# Fitting a minibinder to a Strongyloides UPF0506 protein

This site poses a problem of mixed chemistry. Bulky tryptophans sit among charged lysines and loops with exposed backbone, so a binder has to cover aromatic rings while finding partners for the polar groups beside them.

The target is a UPF0506 domain-containing protein from Strongyloides, possibly just one domain of it: MITLFLLASITIVNSKRYCGSQLKNFVAKTCGFAGEPTPCLKNNAENDLDELCCKNSCTINDVKRECCWTKSCLDRCYPGKKYNSGQVW

The starting design is an 82-residue minibinder: SPELAAAFRQLRRELAQLAEQIIALAGPDAERVRAEFARSSTEQQLKLLAKVLEEAEKRGVNIEELEDRLGDLGHDYVQLAQ

Modelled complex:
Amino acid sequence: MITLFLLASITIVNSKRYCGSQLKNFVAKTCGFAGEPTPCLKNNAENDLDELCCKNSCTINDVKRECCWTKSCLDRCYPGKKYNSGQVW
Amino acid sequence: SPELAAAFRQLRRELAQLAEQIIALAGPDAERVRAEFARSSTEQQLKLLAKVLEEAEKRGVNIEELEDRLGDLGHDYVQLAQ
Repeated sequence: MITLFLLASITIVNSKRYCGSQLKNFVAKTCGFAGEPTPCLKNNAENDLDELCCKNSCTINDVKRECCWTKSCLDRCYPGKKYNSGQVW
Repeated sequence: SPELAAAFRQLRRELAQLAEQIIALAGPDAERVRAEFARSSTEQQLKLLAKVLEEAEKRGVNIEELEDRLGDLGHDYVQLAQ
């Protein structure tokens, strides 16, 4: 009885789908930082996350892998801000 | 809380694993940097490794993967420390 409840709980957490605005909000919460509510992601991340999270299900760690903290990404996402990884957190 | 303490321990393990790769980029300075890392707080460790990466980049080393992984851990640290 206890084992069945634990398995059901784990399955529910791991099976969450995120589409549209729900996915956008999940990504913003996961990859956002103070001063920049629009997250900076790796190339092709929006397509990859739509496939993984909306057409399937994903976890917070799946989204974290798509956050990008390199100077190159931050310059692309936030032109003119001149962030570097040590200054955004 | 036991959950928060476990999260900090996991972060510190991941940071130590990443540090081995970053410190190697310091070349002849690696042992000095490793000693400083070992006596530093988590926040000081993150800043030390970021400095090592910045110096390696000035020498033409491609640091993109390591920089991104360090940024992930730094962001995780700030989230946990709030």

Every structure and outcome here comes from computer prediction, not laboratory measurement. Each round edits the best design so far, called the reference, and is compared with it. Edited residues always belong to the binder, which meets the target through helices 3 and 4.

## Helix 4 and the target's tryptophans

What happens when Val78 is changed to Glu?

Result: The design ranks worse, and the start remains the reference. Valine rests against the target's Trp89, whereas glutamate finds no lasting partner. The binder's Leu70 picks up contact with that ring, but apparently cannot make up for replacing a hydrophobic contact with a charge.

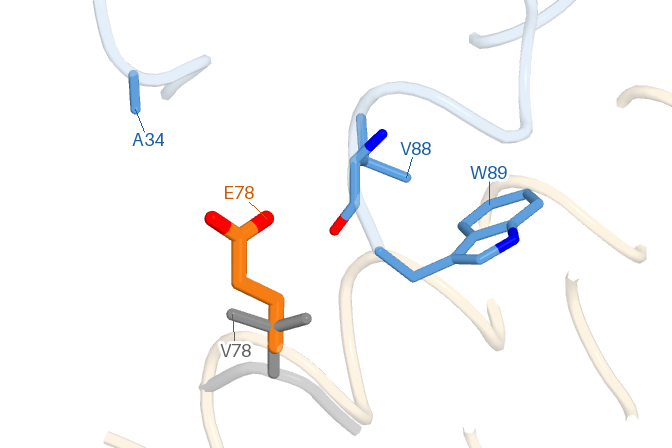
Val78 to Glu near the target's Ala34, Val88 and Trp89, with the old side chain gray, the new one orange and target residues blue. The close-ups each come from a single predicted structure, whose polar contacts are dashed; the text goes by what most predictions agree on, which may be fewer bonds.

How does Asp72 to Ser fare?

Result: The modelled interface improves, and this becomes the reference. Aspartate hydrogen-bonds to the target's Trp69, while serine only grazes it. Contacts alone do not explain the gain, though a charge may be costly to bury beside this ring.

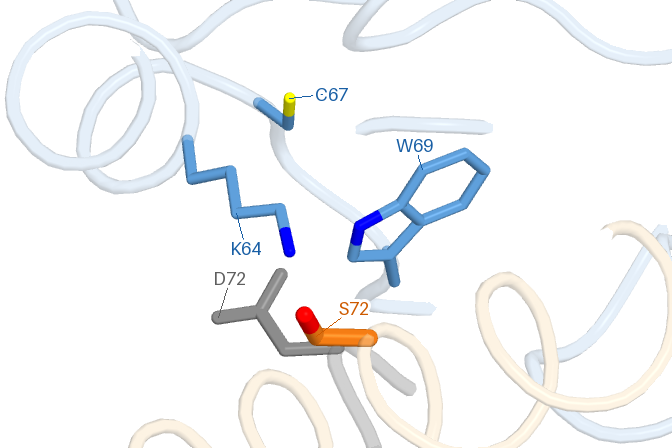
Asp72 to Ser, with the target's Lys64, Cys67 and Trp69.

What does Asp68 to Gln do?

Result: It gives a better predicted binder and is carried forward. Aspartate forms a salt bridge with the target's Lys42, hydrogen-bonds to the Trp69 backbone and touches Thr70. Glutamine gives up Lys42 and Thr70, but bonds to the backbone of both Cys67 and Trp69 and lies against Cys68. A longer side chain that both donates and accepts hydrogen bonds seems to suit this loop.

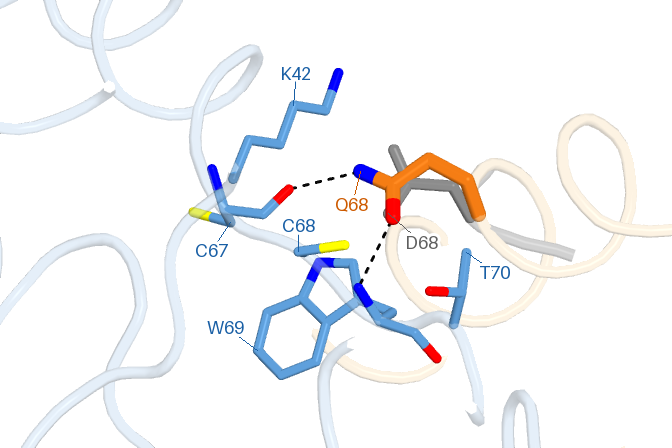
Asp68 to Gln, with the target's Lys42, Cys67, Cys68, Trp69 and Thr70.

Does Ser72 to Ala make a difference?

Result: The design ranks about the same, so serine stays. Both residues just brush the target's Trp69, suggesting that the hydroxyl contributes little.

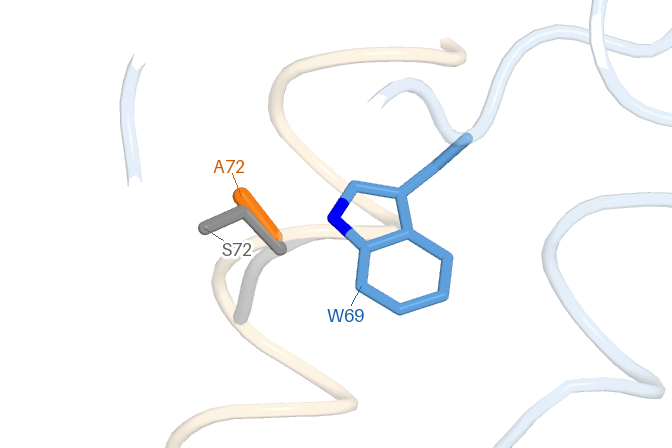
Ser72 to Ala beside the target's Trp69.

And Ser72 to Phe?

Result: The modelled interface deteriorates sharply. Phenylalanine reaches the target's Lys64, Cys67 and Trp69, but the binder's Asp76 loses its salt bridge to Lys64, and its His75 leaves the target's Cys31. The ring probably crowds its neighbors at a position best kept small and uncharged.

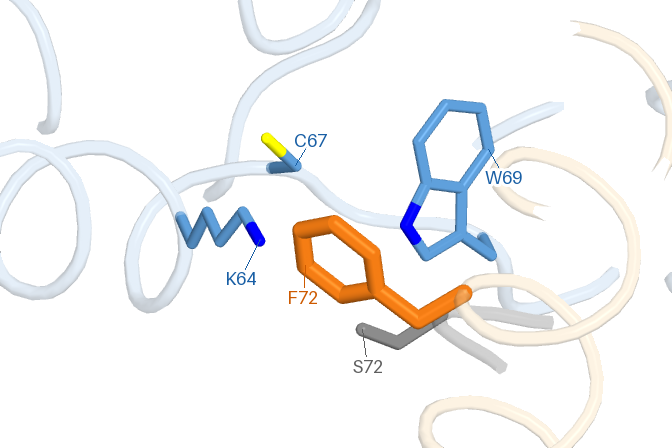
Ser72 to Phe, with the target's Lys64, Cys67 and Trp69.

What comes of Gln68 to Thr?

Result: The design ranks far worse, and the binder can no longer be placed reliably on the target. Threonine is polar, but plausibly too short to reproduce glutamine's bonds to the backbone of the target's Cys67 and Trp69.

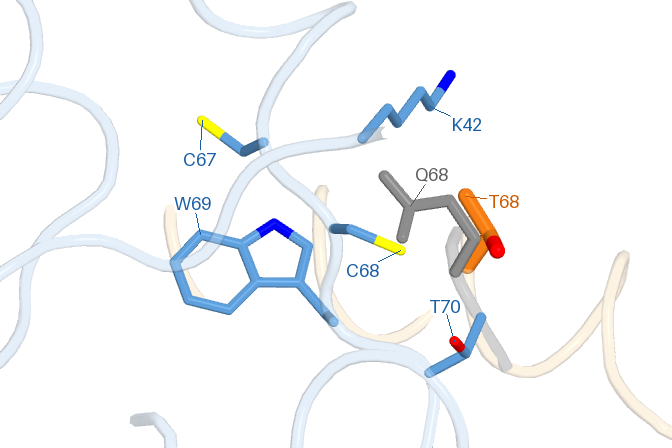
Gln68 to Thr, with the target's Lys42, Cys67, Cys68, Trp69 and Thr70.

## Both helices and the target's C-terminal loop

How do Glu54 to Gln and Leu70 to Gln work together?

Result: The pair ranks better and joins Ser72 and Gln68 in the reference. Neither old residue has a consistent target contact. Now Gln54 hydrogen-bonds to the target's Lys71 and leans on Asn84, while Gln70 bonds to Ser85.

Elsewhere, the binder's Lys47 gains a bond to the target's Gly86 backbone, Glu57 settles against Lys71 and Glu64 against Thr70, although His75 loses Cys31. Amides appear to suit this polar surface, but the credit cannot be divided between the two edits.

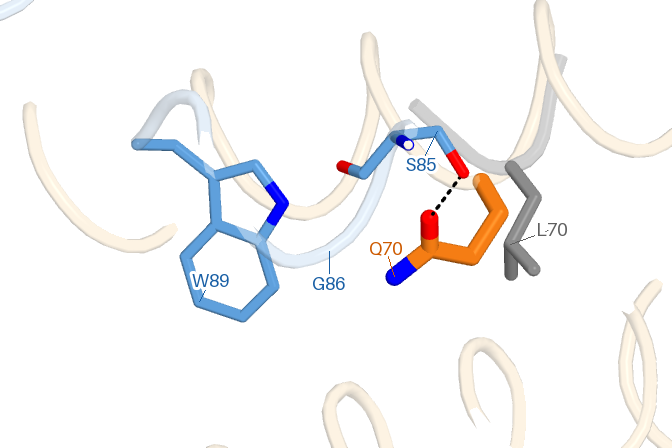
Leu70 to Gln, with the target's Ser85, Gly86 and Trp89.

What about Leu46 to Tyr with Lys47 to Pro?

Result: This is a poorer predicted binder, so neither edit is kept. Tyrosine meets the target's Trp89 as leucine does, but proline loses lysine's contact with that ring and its bond to the Gly86 backbone. The binder's Gln54 also lets go of Asn84, and Glu57 of Lys71, despite new packing on Ser85. Proline may distort helix 3, though tyrosine could share the blame.

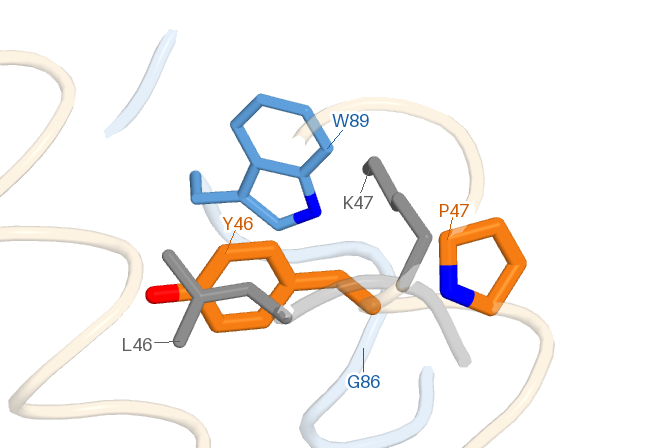
Leu46 to Tyr and Lys47 to Pro, with the target's Gly86 and Trp89.

## The edges of the interface

Where does Val78 to Leu leave the design?

Result: It ranks worse. Leucine still touches the target's Trp89, and the only loss is the packing of the binder's Glu57 against the target's Lys71. The contacts explain little, but with glutamate also ranking lower, valine's compact hydrophobic shape may be what counts.

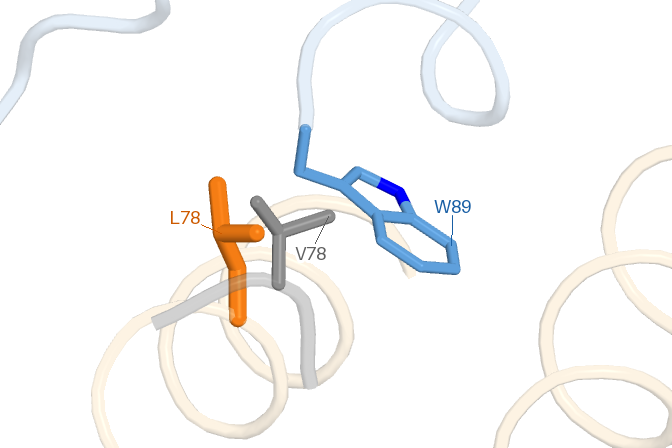
Val78 to Leu beside the target's Trp89.

What follows from Glu64 to Tyr plus Val78 to Ile?

Result: The modelled interface deteriorates greatly. Tyrosine keeps glutamate's contact with the target's Thr70, isoleucine keeps valine's with Trp89, and the binder's Glu57 again loses its packing on Lys71. Extra bulk at either position could be responsible, but the contacts do not account for so large a drop.

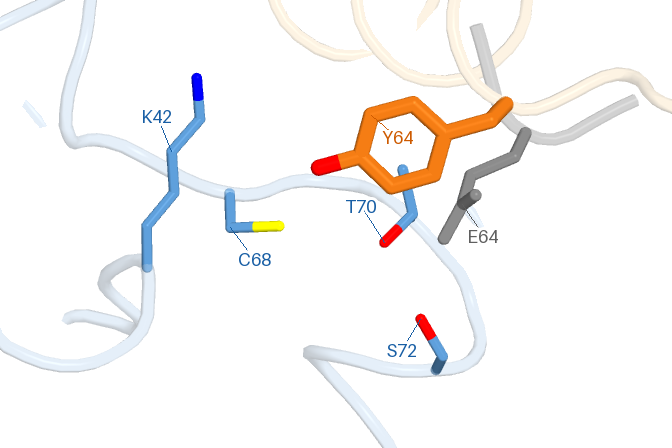
Glu64 to Tyr, with the target's Lys42, Cys68, Thr70 and Ser72.

And if Val78 to Ile comes with Glu57 to Gln?

Result: The design ranks worse. Neutral Gln57 cannot form glutamate's salt bridge and hardly reaches the target's Lys71, while Ile78 stays on Trp89. The binder's Lys47 loses Gly86 and Trp89, and Gln68 stops packing on Trp69, although Glu67 gains Ser85. The missing charge is a plausible cause, but isoleucine is never tested alone.

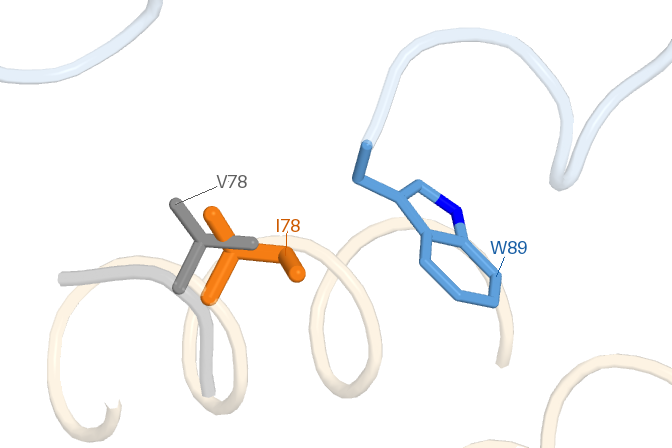
Val78 to Ile beside the target's Trp89.

How does the design respond to His75 to Phe and Gln79 to Asp?

Result: It becomes a much poorer predicted binder. Histidine bonds to the backbone of the target's Gly32 and rests on Trp69. Phenylalanine touches both, plus Thr30 and Val88, but cannot make that bond. Aspartate loses glutamine's bond to the Lys29 backbone, and the binder's Glu57 salt bridge and Lys47 backbone bond disappear too. Wider packing seemingly fails to replace these polar links, though either edit could dominate.

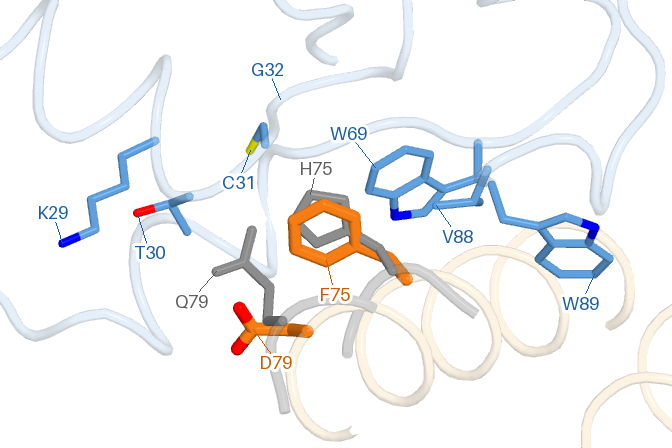
His75 to Phe and Gln79 to Asp, with the target's Lys29, Thr30, Cys31, Gly32, Trp69, Val88 and Trp89.

## The middle of helix 4

What does Gly71 to Phe bring?

Result: The design ranks far worse. Glycine sits in light contact with the target's Trp69, Ser85 and Trp89. Phenylalanine presses on all three and on Phe33 and Leu74, and the binder's Ala50 gains Ser85. Meanwhile, its Lys47, Glu57 and Glu64 each lose a contact, as though the ring props the two proteins apart.

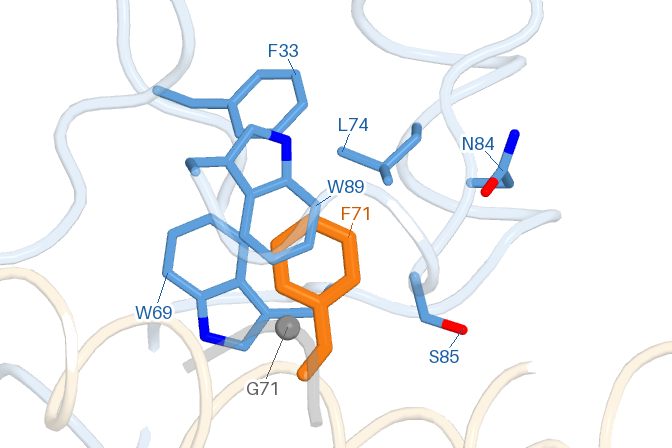
Gly71 to Phe, with the target's Phe33, Trp69, Leu74, Asn84, Ser85 and Trp89.

How about Gly71 to Arg?

Result: The modelled interface deteriorates steeply. Arginine bonds to the backbone of the target's Trp69 and Asn84 and lies against Trp69, Ser85, Gly86 and Trp89. Yet the binder's Lys47 loses Gly86 and Trp89, and Gln54 loses Asn84. Even a flexible, polar side chain seems to need too much room.

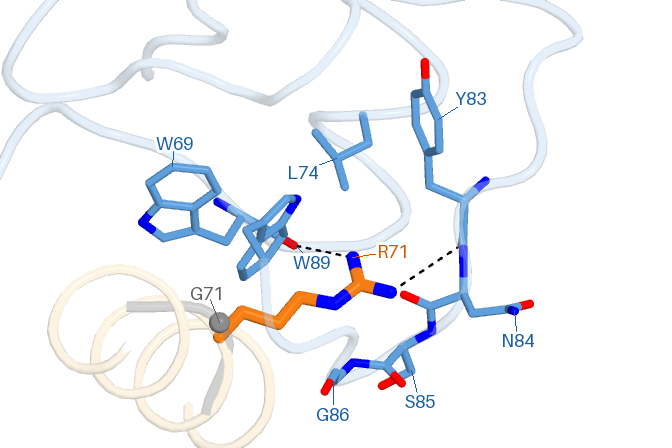
Gly71 to Arg, with the target's Trp69, Leu74, Tyr83, Asn84, Ser85, Gly86 and Trp89.

What is the effect of Gln68 to Met alongside Gln79 to Gly?

Result: The pair makes a far poorer predicted binder. Methionine preserves the packing on the target's Cys68 and Trp69 but neither backbone bond, and glycine drops the bond to Lys29. The binder's Glu57 salt bridge and Lys47 backbone bond also go. This fits a need for polar tips at these positions, although glycine may also loosen the helix, and the edits cannot be separated.

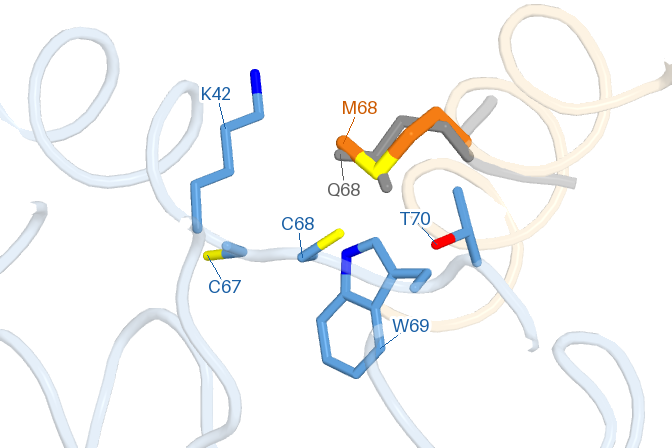
Gln68 to Met, with the target's Lys42, Cys67, Cys68, Trp69 and Thr70.

How does Gly71 to Leu compare?

Result: It ranks far worse. Leucine fills in against the target's Trp69, Ser85, Gly86 and Trp89, while the binder's Lys47, Gln54 and Glu57 each shed a contact. Aromatic, charged and aliphatic replacements all fare alike, which points to size as the obstacle.

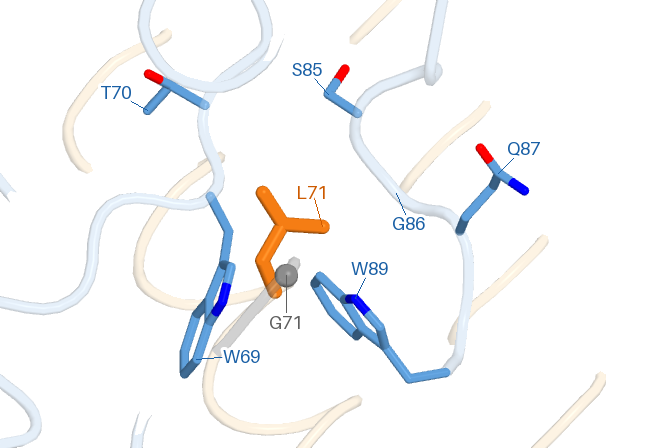
Gly71 to Leu, with the target's Trp69, Thr70, Ser85, Gly86, Gln87 and Trp89.

What happens with Glu64 to Asn and Gln70 to His?

Result: The ranking is essentially unchanged, and the reference stands. Asparagine retains only a faint contact with the target's Thr70, while histidine keeps the bond to Ser85 and adds packing there. Either both edits are mild or their effects cancel.

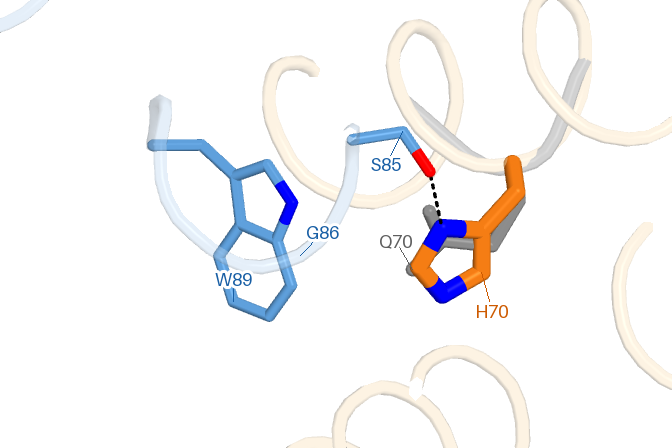
Gln70 to His, paired with the edit at position 64, near the target's Ser85, Gly86 and Trp89.

What does Gln70 to His do alone?

Result: The design again ranks about level, so glutamine stays. Histidine maintains the bond to the target's Ser85, which suggests that the previous round's two edits are each mild. The binder's Lys47 bond to Gly86 and Glu57 packing on Lys71 vanish without evident cost, so those losses alone probably do not explain the earlier declines.

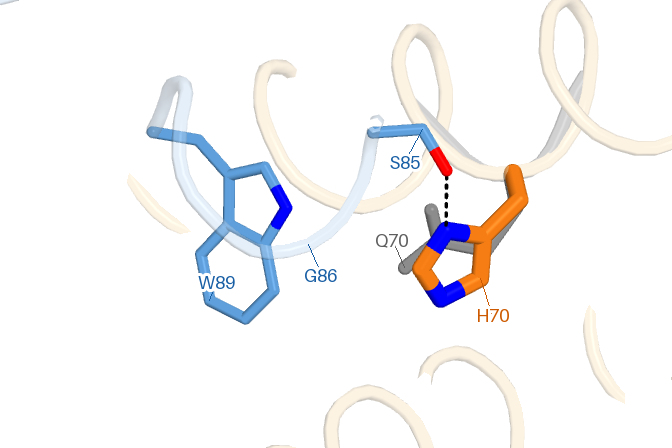
Gln70 to His alone, near the target's Ser85, Gly86 and Trp89.

## What this target wants

The best design carries Asp72 to Ser, Asp68 to Gln, Glu54 to Gln and Leu70 to Gln. It ranks far better than the start, with a confidently predicted interface.

Its sequence is: SPELAAAFRQLRRELAQLAEQIIALAGPDAERVRAEFARSSTEQQLKLLAKVLQEAEKRGVNIEELEQRQGSLGHDYVQLAQ

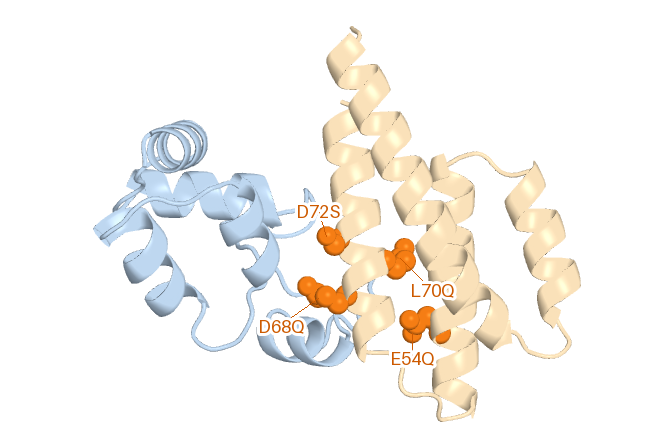
The final complex, with the target pale blue, the binder pale orange and side chains that differ from the start as orange spheres.

The predictions favor a binder that leaves room for the target's tryptophans: glycine at position 71, serine or alanine at 72, and valine at 78, which shares Trp89 with the binder's Leu46 and Lys47.

Around them, the predictions favor polar side chains that reach the target's backbone. Gln68, bonding to Cys67 and Trp69, has the clearest support, while His75 and Gln79, bonding to Gly32 and Lys29, are tested only in combination. Position 70 accepts glutamine or histidine facing the target's Ser85, and Gln54 engages its Lys71. The binder's Glu57 and Asp76 supply salt bridges to Lys71 and Lys64, while its Glu67, never edited, bonds to the Lys71 backbone.

The predictions disfavor bulk at binder positions 71 and 72, aspartate at 68 or 72, threonine at 68, and a charged or larger residue at 78. Here, added contacts are no gain when they come with crowding.